# Tuning an antibody against a Ground-like domain-containing protein

Our target is a Ground-like domain-containing protein from Spirurina.

Target sequence, possibly a single domain: MRRPVVSATPASTTSTQTARKARGAVTISENKCNSIILEDLLTKNINETDPVASKRAIHKAAQEQVNDAVIDIICSDAGFTYIVSTSEYCEAQKEKVICFIYKKP

Starting antibody Fv, with heavy (H:) and light (L:) chains each numbered sequentially: VH: QVQLQQSGDDLVKPGASVKLSCKASGYTFTDYAIDWIKQRPGQGLEWIGRIFTRSGSTYYNEIFKGKATLTVDISSSTAYIQLSSLSSEDSAVYFCARPTQTPYNFDYWGQGTSVTVSS VL: DIQMTQSPASLSASVGETVTITCRTSGDIFNNLAWYQQKQGKSPQLLVYNADNLADGVPSRFSGSGSVTQYTLKISSLQPEDFGNYYCQHTYNKPYTFGGGTKVEIK

The structures and binding effects we discuss are all computed, and none has been tested at the bench.

## 1. H:Tyr32 to His and H:Ser55 to Asn

Per the predictions, H:Tyr32 to His with H:Ser55 to Asn appears to compromise binding severely. Beforehand, H:Tyr32 in CDR-H1 only grazes the target's Ile36, while H:Ser55 in CDR-H2 hydrogen bonds to its Asp40 (unprefixed residues are always the target's). Afterward, the antibody cannot be placed reliably. The longer asparagine may spoil that bond, but either mutation could be responsible. We keep the starting design.

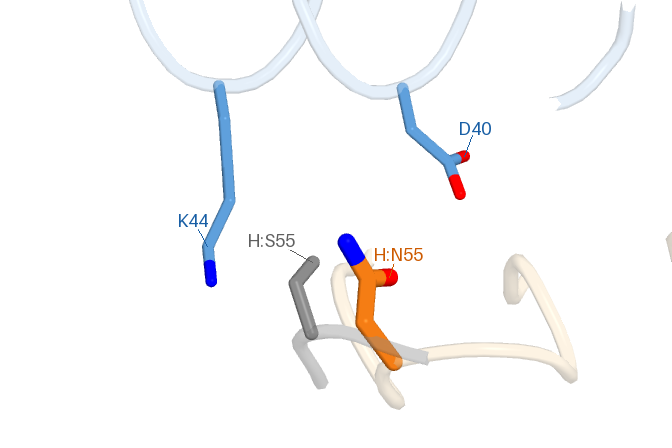
H:Ser55 to Asn near Asp40 and Lys44, with the old side chain gray, the new one orange and target residues blue. Throughout, dashed lines are the polar contacts of just the one model drawn; some don't hold up in repeat predictions, and the text doesn't count them.

## 2. H:Phe52 to Met and H:Tyr104 to Asn

What H:Phe52 to Met with H:Tyr104 to Asn does, basically, is reduce predicted binding sharply. Consider what those rings do. H:Phe52 in CDR-H2 lies against the helical residues Ile36, Glu39, Asp40 and Thr43. H:Tyr104 in CDR-H3 covers Cys33 through Ile36 plus Glu39, hydrogen bonding to Glu39 and the backbone of Ser35 and Ile36. Without them no convincing complex emerges, plausibly because the replacements lack their broad, rigid surfaces. Both rings stay.

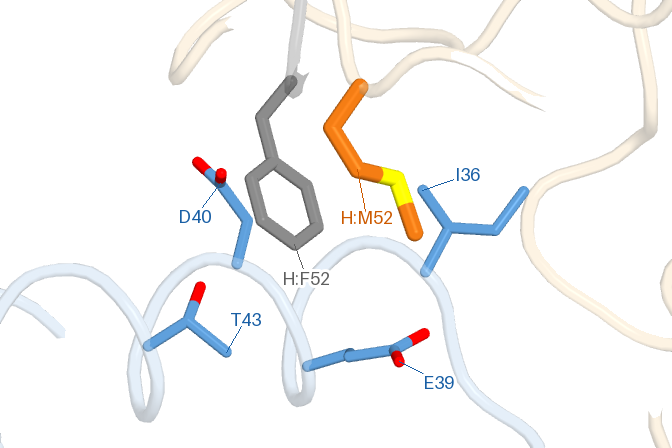
H:Phe52 to Met beside Ile36, Glu39, Asp40 and Thr43.

## 3. H:Ser57 to Ala and H:Pro99 to Ile

In this model, H:Ser57 to Ala with H:Pro99 to Ile appears to leave the antibody better at binding. Both original residues hardly reach the target. Now H:Ala57 in CDR-H2 rests against Thr43 and Lys44, and H:Ile99 in CDR-H3 meets Ile36. H:Gln101 also gains a hydrogen bond to the Ile36 backbone, although L:Asn32 loses its packing against Asn31. Closer nonpolar contact with the helix probably helps, but we cannot divide the credit. This becomes the best design so far.

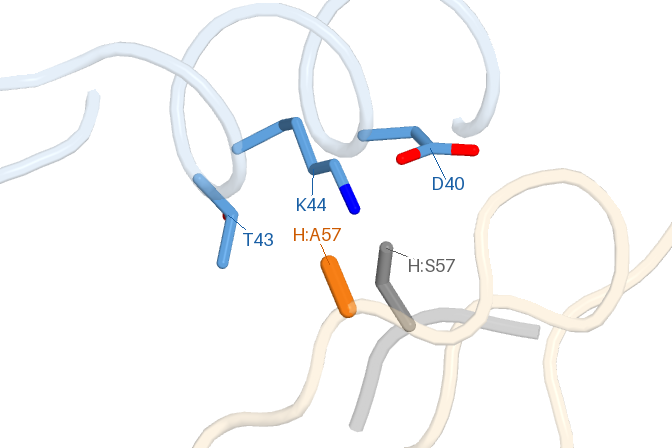
H:Ser57 to Ala beside Asp40, Thr43 and Lys44.

## 4. H:Ser55 to Tyr and H:Tyr104 to Trp

According to the structural model, H:Ser55 to Tyr with H:Tyr104 to Trp greatly decreases binding. The serine bonds to Asp40, and the original tyrosine to Glu39 and the Ser35 backbone. Larger side chains may crowd these sites or misalign the bonds, though we have no dependable new structure to check. We take neither mutation.

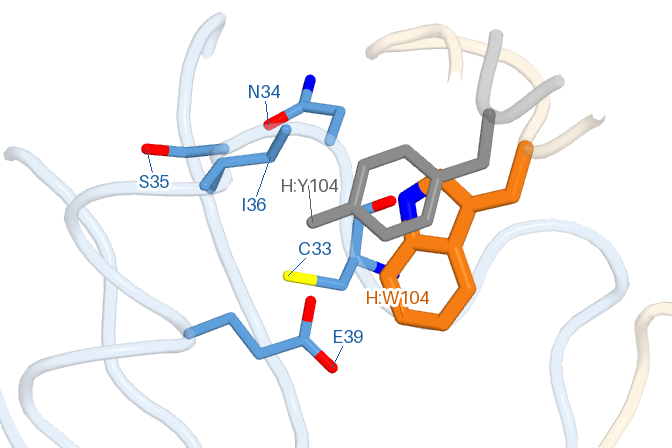
H:Tyr104 to Trp beside Cys33 through Ile36 and Glu39.

## 5. H:Ala57 to Val and H:Tyr104 to Phe

We set the variant with H:Ala57 to Val and H:Tyr104 to Phe against the best design so far, and find its predicted binding far inferior. Phenylalanine keeps the ring but lacks the hydrogen-bonding hydroxyl, while valine adds bulk where alanine already meets Thr43 and Lys44. Either could explain why the antibody's placement becomes uncertain. We drop both.

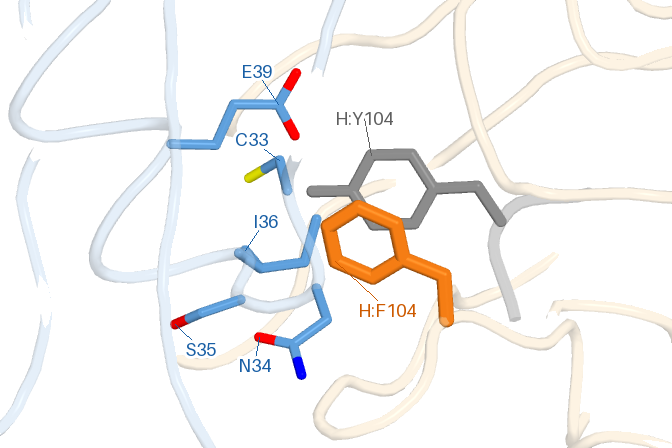
H:Tyr104 to Phe beside Cys33 through Ile36 and Glu39.

## 6. H:Asn105 to Ser and L:Tyr92 to Trp

Per the predictions, H:Asn105 to Ser with L:Tyr92 to Trp appears roughly neutral. Neither residue at H:105 holds a lasting target contact. In CDR-L3, L:Tyr92 touches Ser29, Glu30 and Lys32 and bonds to the Ser29 backbone. Tryptophan gives up that bond and leans on Lys21, Asn31 and Lys32, while L:Asn93 gains a hydrogen bond to Lys32. The trades seem to cancel, so our design stays unchanged.

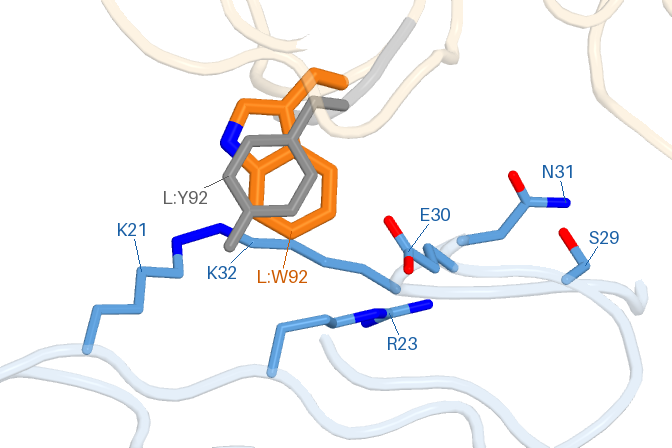
L:Tyr92 to Trp with Lys21, Arg23 and Ser29 through Lys32.

## 7. H:Phe52 to Asp

What H:Phe52 to Asp does, basically, is cut predicted binding drastically. Here we can pin the effect on one position. A ring covering Ile36, Glu39, Asp40 and Thr43 becomes a short acid, and no trustworthy binding arrangement remains. Lost packing and repulsion from Glu39 and Asp40 are likely causes. We keep phenylalanine.

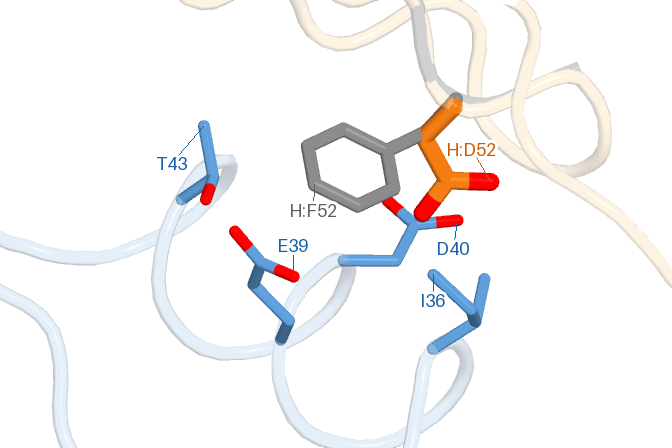
H:Phe52 to Asp, overlaid on the earlier pose, with Ile36, Glu39, Asp40 and Thr43.

## 8. H:Ala33 to Tyr and H:Arg54 to Gly

In this model, H:Ala33 to Tyr with H:Arg54 to Gly appears to leave the antibody much worse at binding. H:Ala33 in CDR-H1 sits against Ile36, and H:Arg54 in CDR-H2 against Ile37. Tyrosine may not fit where a methyl group does, and glycine removes a contact and may loosen its loop. The new complex is too uncertain to tell us more, and we discard the pair.

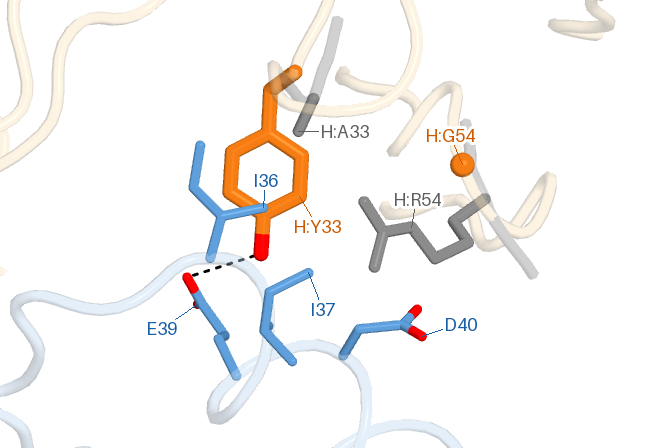
H:Ala33 to Tyr and H:Arg54 to Gly near Ile36, Ile37, Glu39 and Asp40.

## 9. H:Ala33 to Glu

According to the structural model, H:Ala33 to Glu decreases binding steeply. Alanine's contact with Ile36 gives way to an interface we cannot resolve. Burying a charge against isoleucine is costly, and glutamate, like tyrosine, is much bigger than alanine, so limited room would fit both results. Alanine stays.

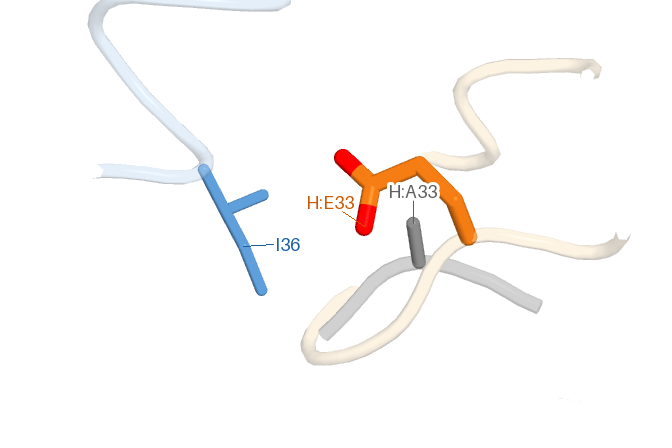
H:Ala33 to Glu beside Ile36.

## 10. L:Phe30 to Arg and L:Asn93 to Asp

Set against the best design so far, the variant with L:Phe30 to Arg and L:Asn93 to Asp shows superior predicted binding. In CDR-L1, phenylalanine rests on Glu30, whereas arginine only skims Val26 through Glu30. In CDR-L3, aspartate preserves asparagine's contact with Lys32 and adds a salt bridge. Gaining a complementary charge with almost the same shape is the likelier explanation, although neither mutation is tested alone. We carry both forward.

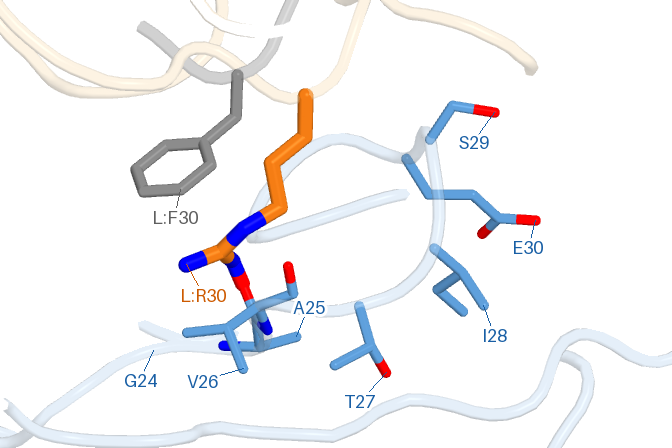
L:Phe30 to Arg alongside Gly24 through Glu30.

## 11. H:Arg50 to Leu and H:Thr58 to Ser

Per the predictions, H:Arg50 to Leu with H:Thr58 to Ser appears to compromise binding. In CDR-H2, we lose the arginine's salt bridge to Glu39 and the threonine's faint touch on Thr43. H:Ser55 gains contacts with Asp40 and Lys44, and H:Tyr59 a hydrogen bond to Thr43, but these evidently fall short. The salt bridge is probably the main loss, and we leave this pair behind.

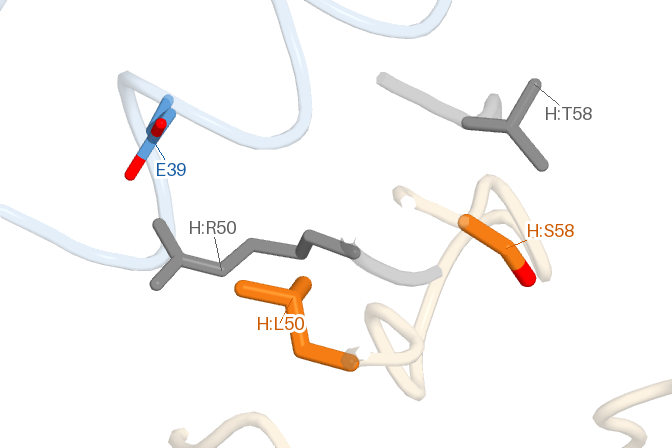
H:Arg50 to Leu and H:Thr58 to Ser, shown with Glu39.

## 12. H:Gln101 to Ile and L:Arg30 to Trp

What H:Gln101 to Ile with L:Arg30 to Trp does, basically, is reduce predicted binding. H:Ile101 still touches Ile36, but its side chain cannot make glutamine's hydrogen bond to that backbone. Tryptophan settles on Glu30, which arginine only brushes. The antibody also shifts: H:Ala33 leaves Ile36, H:Tyr104 leaves Asn34, and H:Glu62 approaches the similarly charged Glu95. The cost may therefore be spread across the interface. We keep neither mutation.

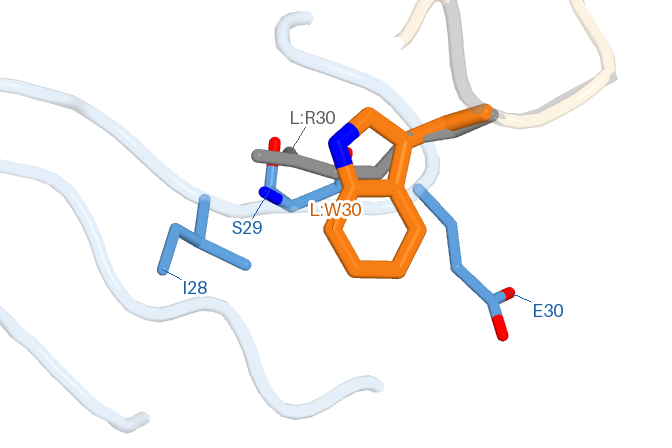
L:Arg30 to Trp near Ile28, Ser29 and Glu30, with the old binder overlaid on the new pose.

## 13. H:Pro103 to Thr

In this model, H:Pro103 to Thr appears to leave the antibody better at binding. Neither residue steadily touches the target, so direct contact does not explain it. Nearby, H:Gln101 trades its earlier Ile36 contacts for a backbone-to-backbone hydrogen bond, and H:Ser55 gains packing against Lys44. Perhaps removing proline's constraint lets CDR-H3 settle more comfortably. We adopt threonine.

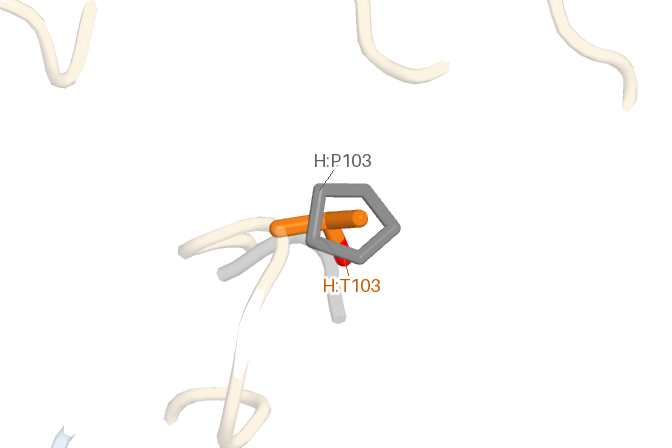
H:Pro103 to Thr, with no target residue near enough to draw.

## 14. L:Tyr92 to Gly

According to the structural model, L:Tyr92 to Gly decreases binding. The ring lies against Lys32, while glycine scarcely reaches Asn31 and Lys32. Recall that the variant with tryptophan here holds its ground. Together, these steps suggest that lysine's long side chain benefits from an aromatic surface. We retain tyrosine.

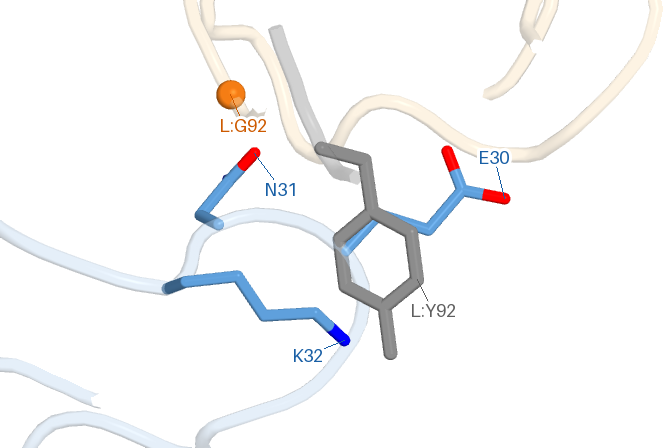
L:Tyr92 to Gly beside Glu30, Asn31 and Lys32.

## 15. L:Asn50 to Arg

We set the L:Asn50 to Arg variant against the best design so far, and find its predicted binding about the same. This CDR-L2 asparagine has no stable target contact, and arginine merely brushes Glu30 and Asn31 without forming a salt bridge. Simply bringing opposite charges near each other seems insufficient, so we keep asparagine.

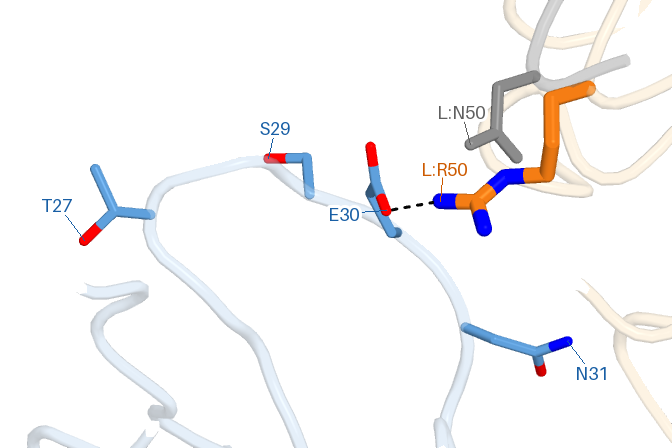
L:Asn50 to Arg near Thr27, Ser29, Glu30 and Asn31.

## 16. H:Arg54 to Lys and H:Ser55 to Arg

Per the predictions, H:Arg54 to Lys with H:Ser55 to Arg appears to compromise binding. Beforehand, H:Arg54 lightly touches Ile37 and Asp40, while H:Ser55 bonds to Asp40 and, through its backbone, to Lys44. Afterward, the antibody sits differently, with lysine grazing Asn31 and arginine grazing Pro4. Every variant enlarging H:Ser55 fares worse, which suggests a tight site, but each carries a second mutation. We set this pair aside.

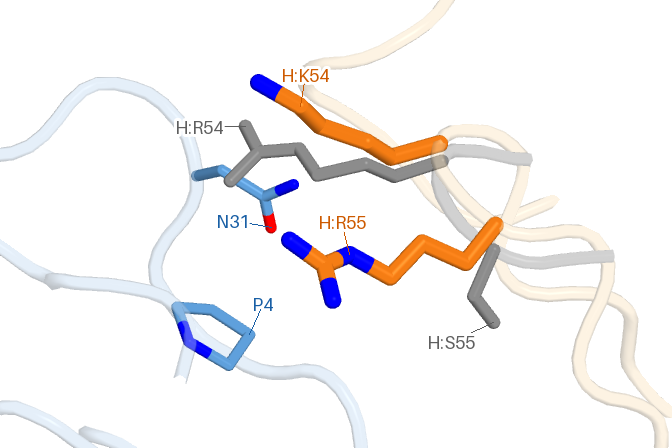
H:Ser55 to Arg and H:Arg54 to Lys near Pro4 and Asn31, with the old binder overlaid on the new pose.

## What this target asks of a binder

The best design overall comes from step 13, and its predicted binding is far better than the start's, with a confidently modeled interface. It combines H:Ser57 to Ala, H:Pro99 to Ile, H:Pro103 to Thr, L:Phe30 to Arg and L:Asn93 to Asp.

Here is its sequence: VH: QVQLQQSGDDLVKPGASVKLSCKASGYTFTDYAIDWIKQRPGQGLEWIGRIFTRSGATYYNEIFKGKATLTVDISSSTAYIQLSSLSSEDSAVYFCARITQTTYNFDYWGQGTSVTVSS VL: DIQMTQSPASLSASVGETVTITCRTSGDIRNNLAWYQQKQGKSPQLLVYNADNLADGVPSRFSGSGSVTQYTLKISSLQPEDFGNYYCQHTYDKPYTFGGGTKVEIK

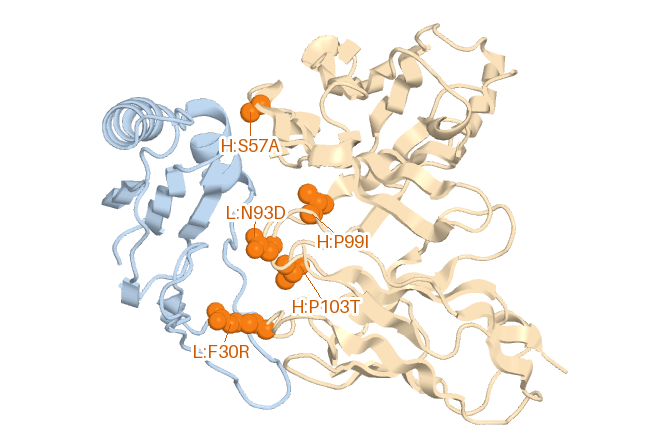
The final complex, with the target pale blue, the binder pale orange and the changed side chains as orange spheres.

So what should we take away? On the target's helix, the predictions favor surrounding Ile36 with a small H:Ala33, an aliphatic H:Ile99 and the rings of H:Phe52 and H:Tyr104. They favor meeting Glu39 with that tyrosine's hydrogen bond and the positive charges of H:Arg50 and L:Lys94. Near Asp40, Thr43 and Lys44, they lean toward small residues: a hydrogen-bonding H:Ser55 and a nonpolar H:Ala57.

On the target's adjoining loop, they favor an aromatic L:92 and an acidic L:93 around Lys32, while L:Asn32 and the L:Thr91 backbone bond to Asn31. Away from direct contact, they prefer threonine to proline at H:103.

The clearest things to avoid are acids at H:33 or H:52 and glycine at L:92. With less certainty, because those mutations come in pairs, the predictions also discourage enlarging H:Ser55 or replacing H:Arg50 or H:Tyr104.